The target was a START-like domain-containing protein from Flavobacteriales. Its binding site combined a group of aromatic side chains with an acidic loop and the helix that follows it.

Target sequence: MAEKQKFHIEYLLKASPEMLYQYVSTPSGLAEWFADSVQSKGNLFTFTWAGSEEKATLIARRRDSLVRFRWEADENDKYFFEIKVEQDELTGDVSLVVTDFAYPEETSDARQLWDNSVTNLRKVIGA

The starting binder was a nanobody (VHH) of 120 residues: EVQLVESGGGLVQAGGSLRLSCAASGFTFSNAITYWYRQAPGKEREWVAAITSSGETFYADSVKGRFTISRDNSKNTVYLQMNSLKPEDTAVYYCNVRIMRNPSTYDEYWGQGTQVTVSS

Predicted starting complex, target first:
């Protein structure tokens, strides 16, 4: 396997863009749905799943719109994950657009994990 | 503790068949992506096949149509059925597992390997 491939997933959510941005951009928000616990120091975020820590750097943000992270293991590569909050100007529909990278053999599993995490988010925001 | 144990290697004539097994403890294969790799003497390790947590399968071009990866969840074991073996299939075969923790990261584990030798 030579390279990870970029992929996107869109999730329609019944929430305001401002509310969703808080859930994707803050340690306390991310800890509600994405990881078991989240700590940050500056732009360095530490995510914990089942006692195992994973560090990522917040490499881009736009208020009420997006956050982009790079895992420590990917520090010297072009890979990242990004969570973008979008609102359709015509319908008012609000969505999360996830961008991530995975090897082709792993994309199905990666999509399932994102689906599981967003299911948790839906529960938290008042499904 | 995660452990992977390969078995089923040996000496076989060209055109013959072997079935490799990778038995796991400390996790279940249905939660993991399992790979077979091989390494011939003096060569770099190369990917051979993969089976996803949902059971999708992928193969390197060099083995497609001859090798079949499969999983038996009741025995927590992944298999590599190798048919129509050729001398160039001679290598140490390794079981490799990736257990996804979140959409972007995984734990990785390797077995010790099992030797396959294909004679002409």
């Amino acid at each position: 396997m030579a390279e990870k491939q970029k992929f996107h997933i869109e999730y329609l959510l019944k929430a305001s863009p401002e509310m969703l941005y808080q859930y994707v951009s803050t340690p306390s928000g991310l800890a509600e749905w994405f990881a078991d616990s989240v700590q940050s120091k500056g732009n360095l975020f530490t995510f914990t799943w089942a006692g195992s820590e994973e560090k990522a750097t917040l490499i881009a943000r736009r208020r009420d719109s997006l956050v982009r992270f790079r895992w420590e293991a990917d520090e010297n590569d072009k890979y990242f994950f990004e969570i973008k909050v979008e609102q359709d100007e015509l319908t008012g529909d609000v969505s999360l657009v996830v961008t991530d990278f995975a090897y082709p053999e792993e994309t199905s599993d990666a999509r399932q994990l994102w689906d599981n995490s967003v299911t948790n988010l839906r529960k938290v925001i008042g499904a | 503790e995660v452990q992977l144990v390969e078995s089923g290697g040996g000496l076989v004539q060209a055109g013959g068949s072997l079935r490799l097994s990778c038995a796991a403890s400390g996790f279940t294969f249905s939660n993991a992506i399992t790979y077979w790799y091989r390494q011939a003497p003096g060569k770099e390790r190369e990917w051979v096949a993969a089976i996803t947590s949902s059971g999708e399968t992928f193969y390197a071009d060099s083995v497609k149509g001859r090798f079949t990866i499969s999983r038996d969840n009741s025995k927590n074991t992944v298999y590599l059925q190798m048919n129509s073996l050729k001398p160039e299939d001679t290598a140490v075969y390794y079981c490799n597992v990736r257990i996804m923790r979140n959409p972007s990261t995984y734990d990785e584990y390797w077995g010790q390997g099992t030797q396959v030798t294909v004679s002409s």

Residues are numbered sequentially along each chain, not by an antibody scheme. All structures and binding effects here are computed predictions, and experiments might show something different.

In the starting design, the binder's CDR1 and CDR2 faced target Glu105, Glu106 and Asp109. Its CDR3 formed salt bridges with target Glu54 and Glu106 and reached the aromatic group, including Phe34, Trp49 and Trp71. Each candidate was made from the best design so far, called the parent, and compared with it.

Given Pro103→Phe in CDR3, the binder was predicted to bind about as well as before. Proline had rested against target Phe34, Leu113 and Trp114. Phenylalanine kept these partners and added target Trp49 and Trp71, while binder Ile33 lost contact with target Asp109. This hydrophobic patch apparently accommodated the ring without rewarding it, and proline was retained.

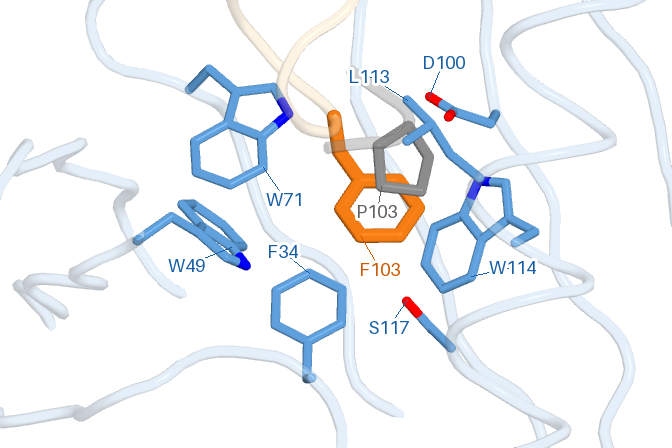
Pro103→Phe, with the old side chain in gray, the new one in orange and target residues, including Phe34, Trp49 and Trp71, in blue. The close-ups each come from a single predicted structure, whose polar contacts are dashed; the description keeps to bonds found in a majority of the models.

One would expect the candidate carrying Tyr35→Gln and Thr52→Gln to bind more weakly than the parent. Binder Tyr35, in CDR1, had contacted target Met1, Glu105 and Glu106 and hydrogen-bonded to Glu106, whereas Thr52, in CDR2, had only grazed target Glu105 and Asp109. The candidate could not be placed reliably on the target, and neither edit could be singled out. Both were dropped.

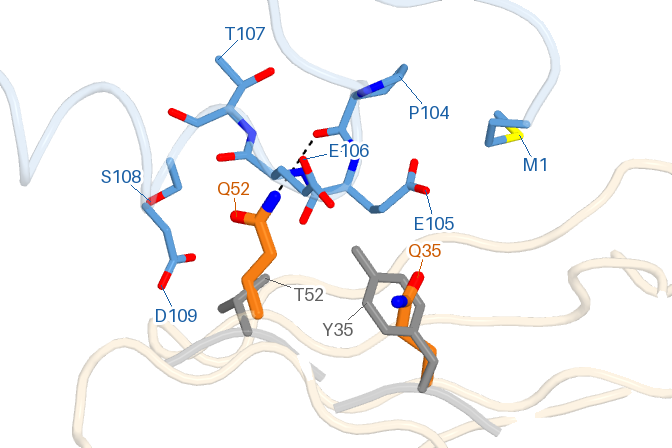
Tyr35→Gln and Thr52→Gln, shown with target Met1, Glu105, Glu106 and Asp109.

Swapped into the parent's CDR3, Asn102→Tyr improved predicted binding. Both side chains lay against target Trp49, but an aromatic ring probably offered the indole a broader, less polar surface than the small amide did. Elsewhere, binder Arg98 gained contact with target Tyr103 and binder Met100 with target Glu106. Binder Ser104 added a backbone hydrogen bond to target Trp71, while binder Thr105 left target Glu54. This candidate became the parent.

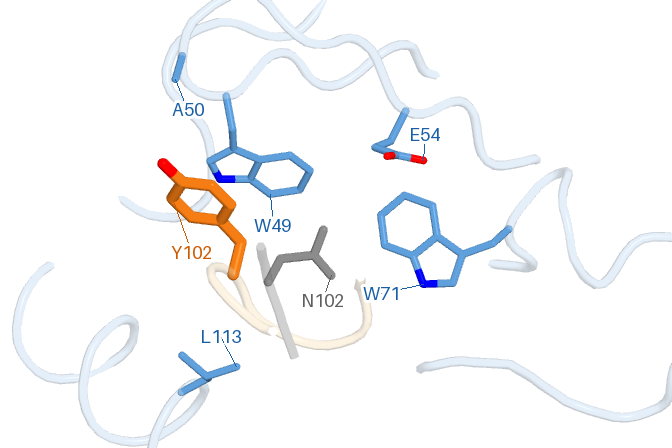
Asn102→Tyr, shown with target Trp49, Ala50 and Trp71.

After Phe29→Val and Met100→Arg, the computed affinity was far lower, and no dependable binding arrangement emerged. Binder Phe29, in CDR1, had made no lasting contact, while Met100, in CDR3, had lain against target Glu106, Ala110 and Leu113. A charged group may have suited that partly nonpolar surface poorly, although removing the phenylalanine could also have disturbed CDR1. The parent was kept.

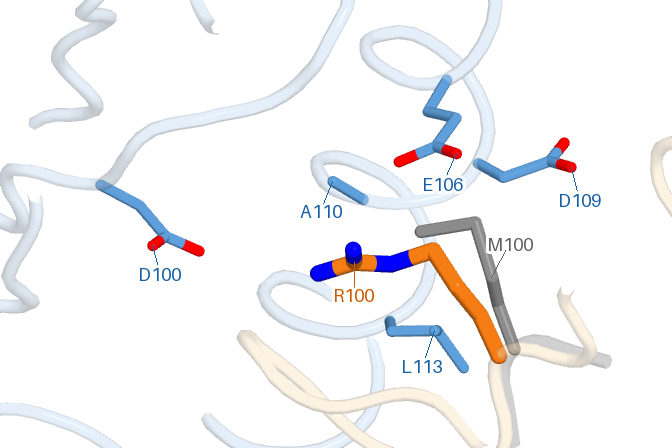
Met100→Arg, shown with target Glu106, Asp109, Ala110 and Leu113.

For Tyr35→Ser, the affinity prediction was essentially flat. The short serine lost the tyrosine's packing and hydrogen bond with target Glu106 and found no steady replacement. Those interactions therefore seemed dispensable in this parent, a reminder that a hydrogen bond may add little when its partners can bond to water instead. With nothing gained, tyrosine stayed.

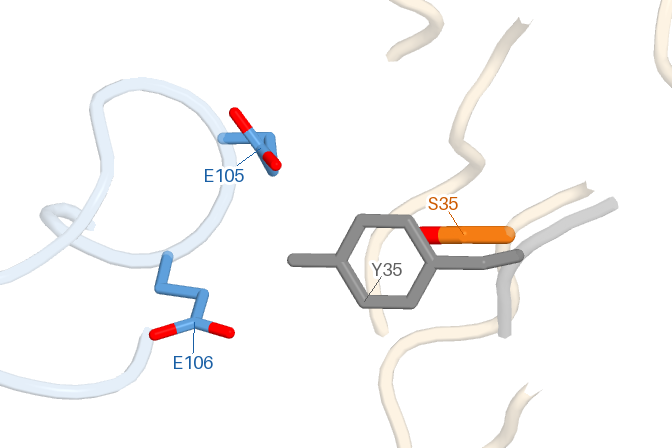
Tyr35→Ser, shown with target Glu105 and Glu106.

Modelled binding by the Pro103→Ser candidate trailed that of the parent. Proline had nestled against target Phe34, Leu113, Trp114 and Ser117, and with serine the binder's position became uncertain. Because phenylalanine had been tolerated here, the loss of nonpolar surface was a likelier cause than the loss of proline's rigidity alone. The edit was discarded.

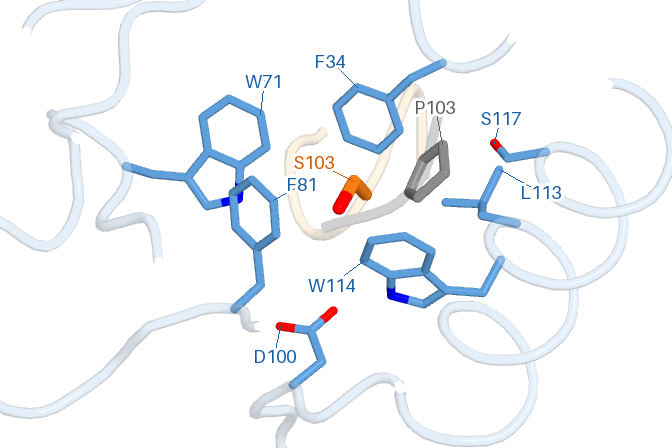
Pro103→Ser, shown with target Phe34, Leu113, Trp114 and Ser117.

Given Phe58→Tyr, Tyr102→Leu and Ser104→Leu together, the binder was expected to bind far worse. Binder Phe58, in CDR2, had contacted target Glu105, and binder Tyr102 had contacted target Trp49. Binder Ser104 had hydrogen-bonded to target Trp71 and Asp100, which a leucine side chain cannot do. No convincing complex was obtained, and the loss could not be divided among the edits. None was kept.

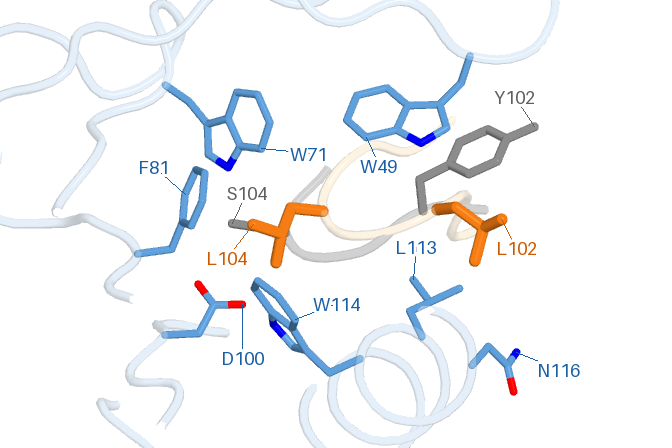
Tyr102→Leu and Ser104→Leu, shown with target Trp49, Trp71, Phe81 and Asp100.

One would expect the Pro103→Trp candidate to bind much more weakly than the parent. Proline's seat against target Phe34, Leu113, Trp114 and Ser117 gave way to a poorly defined complex. Taken with phenylalanine and serine, this suggested a patch that favored nonpolar side chains but lacked room for a fused double ring. Proline again remained.

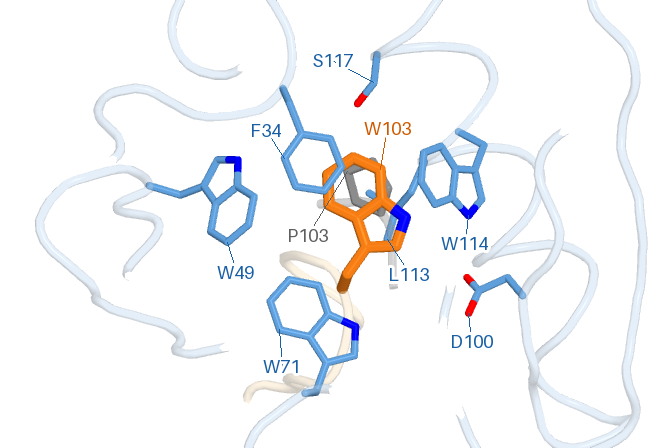
Pro103→Trp, shown with target Phe34, Trp49, Trp71 and Trp114.

Introduced into CDR2, Ser54→Leu strengthened predicted binding. Serine had made no persistent contact, and leucine only brushed target Ser108, so the benefit may have come partly through its neighbors. Binder Glu56 gained a hydrogen bond to target Ser108, binder Phe58 reached target Pro104, and binder Pro103 exchanged target Trp114 for Trp49. Against this, binder Arg98 lost target Tyr103, and binder Ser104 lost its backbone bond to target Trp71. Leucine was carried forward.

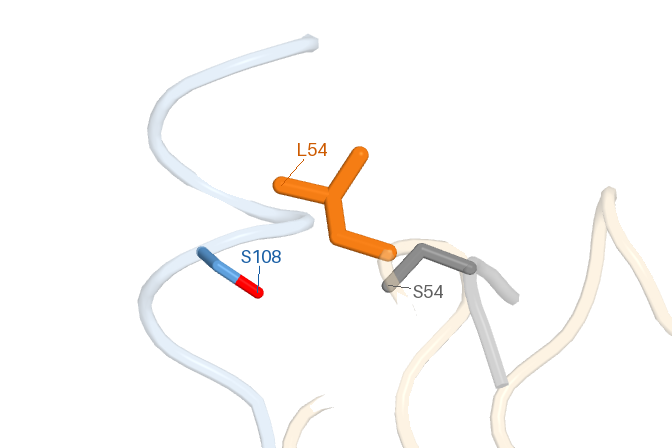
Ser54→Leu, shown with target Ser108.

After Ile33→Leu in CDR1, the predicted affinity was much lower. Isoleucine had touched both Glu106 and Asp109 of the target, whereas leucine touched only Glu106. New hydrogen bonds from binder Tyr35 to target Glu105 and from binder Thr105 to target Glu54 did not compensate. Branching next to the backbone may have mattered for fit, but the contacts hardly explained so large a loss. The edit was rejected.

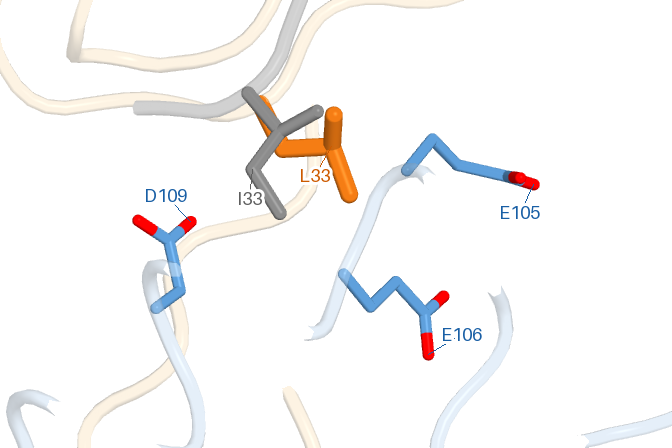
Ile33→Leu, shown with target Glu105, Glu106 and Asp109.

For Ile33→Val, Met100→Phe and Ser104→Gly together, the affinity prediction went up. Valine, branched like isoleucine, kept target Asp109 but not Glu106. Phenylalanine retained methionine's contacts with target Glu106 and Asp109 and added Leu113, a natural partner for a nonpolar ring. Glycine only skimmed target Glu54 and Trp71, where serine had pressed on Trp71, and binder framework residue Trp47 gained target Glu105. No single edit could take the credit, and all three entered the new parent.

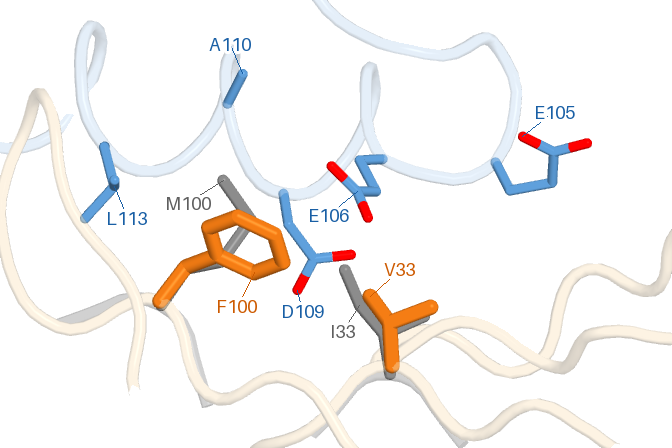
Ile33→Val and Met100→Phe, shown with target Glu106, Asp109 and Leu113.

Computed binding by the candidate with Tyr35→Trp and Pro103→Tyr fell far behind that of the parent, and its placement was unresolved. Binder Tyr35 had met target Met1, Glu105 and Glu106, and binder Pro103 had met target Phe34 and Trp49. Both edits added bulk, so crowding at either site was plausible, as was the cost of burying a hydroxyl in the aromatic patch. Neither was adopted.

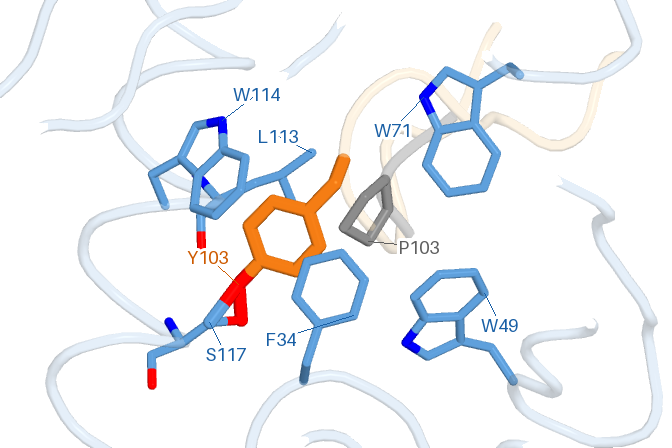
Pro103→Tyr, shown with target Phe34, Trp49 and Trp71.

Given Phe100→Asn and Tyr102→Trp, the binder was predicted to bind far more weakly and had no settled position on the target. The first edit removed a ring from target Glu106, Asp109 and Leu113, and the second enlarged the ring that had faced target Trp49 and Ala50. Lost packing, excess bulk or both could have been responsible. The parent stood.

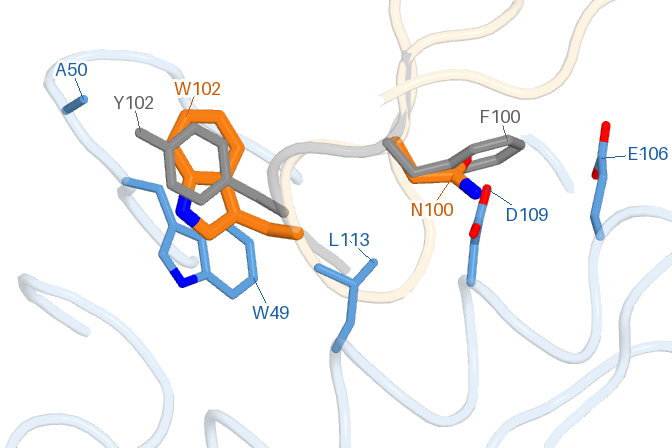
Phe100→Asn and Tyr102→Trp, shown with target Trp49, Ala50, Glu106 and Leu113.

One would expect the candidate with Phe58→Leu and Tyr102→Gly to bind far less tightly than the parent. The binder gave up one ring that had covered target Pro104 and Glu105 and another that had covered target Trp49 and Ala50. Glycine might also have loosened CDR3, but the edits were not tested separately and yielded no trustworthy structure. Both were set aside.

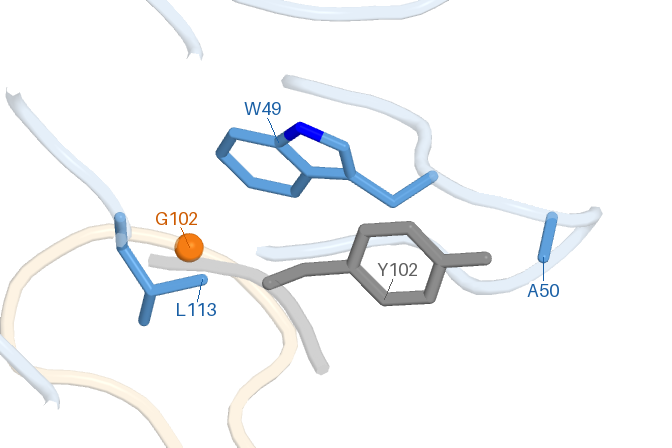
Tyr102→Gly, shown with target Trp49, Ala50 and Leu113.

Placed in the parent on its own, Phe100→Arg severely impaired predicted binding and left the complex ill defined. Phenylalanine had lain across target Glu106, Asp109 and Leu113, and the acids might have seemed to invite a positive charge. The result, consistent with the earlier candidate containing Met100→Arg, suggested that this position needed nonpolar packing instead, which even acidic residues can offer through their methylene groups. Phenylalanine stayed.

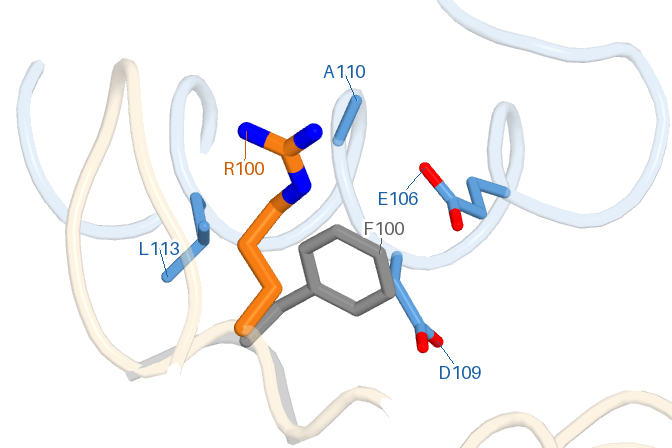
Phe100→Arg, shown with target Glu106, Asp109, Ala110 and Leu113.

After Tyr102→Phe, the modelled affinity was about the same. Either ring rested on target Trp49 and Ala50, so the hydroxyl appeared to contribute little. This supported the inference that the earlier gain over asparagine had come from the ring itself. The parent kept its tyrosine.

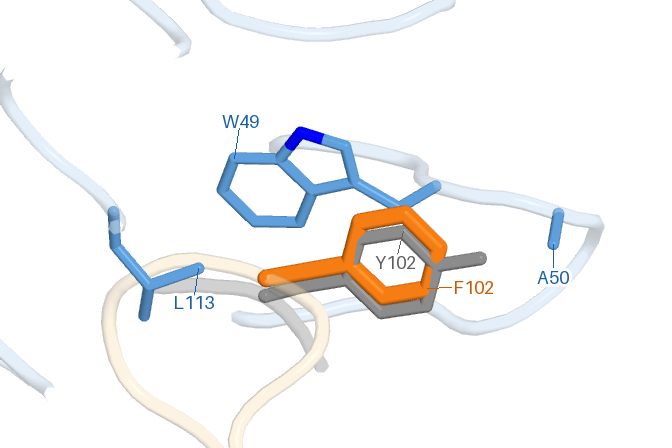
Tyr102→Phe, shown with target Trp49, Ala50 and Leu113.

For Leu54→Phe with Arg101→Thr, the affinity prediction rose. Where leucine had scarcely reached target Ser108, phenylalanine lay along the target helix against Ser108, Asp109 and Gln112. At binder position 101, arginine and threonine alike made only glancing contact with target Leu113. The ring's wider coverage offered a plausible explanation, although neither edit was isolated. Both were carried forward.

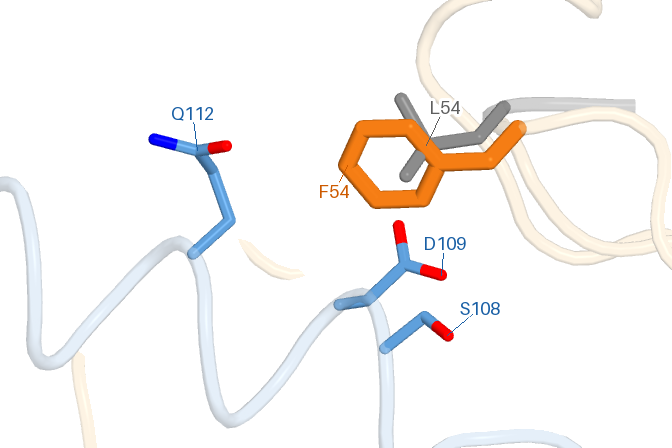
Leu54→Phe, shown with target Ser108, Asp109 and Gln112.

Predicted binding by the candidate with Val33→Arg and Phe58→Glu lagged far behind that of the parent, with no reliable fit to the target. Valine had sat against target Glu106 and Asp109, and phenylalanine against target Pro104 and Glu105. Arginine may have been too long for a position where even leucine had fared badly, and glutamate may have been repelled by the acidic loop. Neither edit was retained.

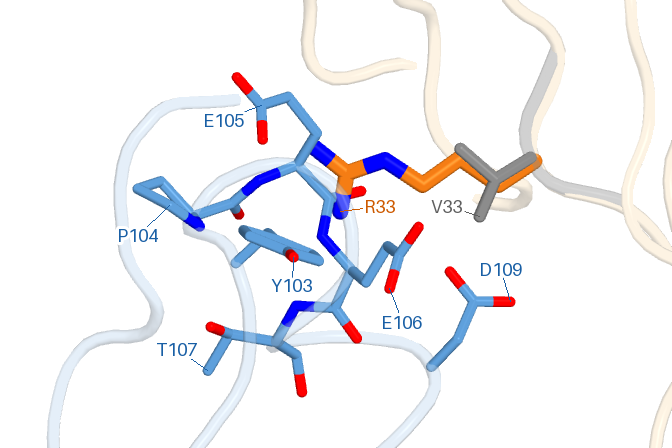
Val33→Arg, with the candidate laid onto the parent's pose, shown with target Glu105, Glu106 and Asp109.

The best design overall carried Ile33→Val, Ser54→Phe, Met100→Phe, Arg101→Thr, Asn102→Tyr and Ser104→Gly. It was predicted to bind far better than the starting nanobody, and its interface was modelled with confidence.

Final sequence: EVQLVESGGGLVQAGGSLRLSCAASGFTFSNAVTYWYRQAPGKEREWVAAITSFGETFYADSVKGRFTISRDNSKNTVYLQMNSLKPEDTAVYYCNVRIFTYPGTYDEYWGQGTQVTVSS

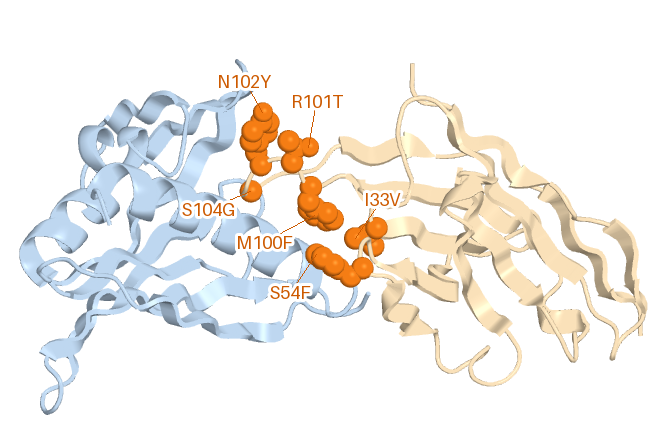
The whole final complex, with the target in pale blue, the binder in pale orange and the side chains that differ from the start as orange spheres.

Despite the site's acidity, the predictions favored nonpolar side chains of well-matched size. Against the target's aromatic group, they favored tyrosine or phenylalanine at binder position 102, facing target Trp49, and proline or phenylalanine at 103, facing target Phe34. Along the acidic loop and helix, the better designs had isoleucine or valine at binder position 33, methionine or phenylalanine at 100, leucine or phenylalanine at 54, and phenylalanine at 58, although 58 was never edited alone. Polar links completed the modelled interface, including binder Arg98 to target Glu106, binder Ser53 to target Asp109 and binder Glu56 to target Ser108, but their importance went untested. Binder Tyr35 could be shortened to serine at little predicted cost.

The predictions argued most clearly against arginine at binder position 100, serine or tryptophan at 103, and leucine at 33. Charged side chains at 33 and 58, and glycine, leucine or tryptophan at 102, also warranted caution, though they appeared only alongside other edits.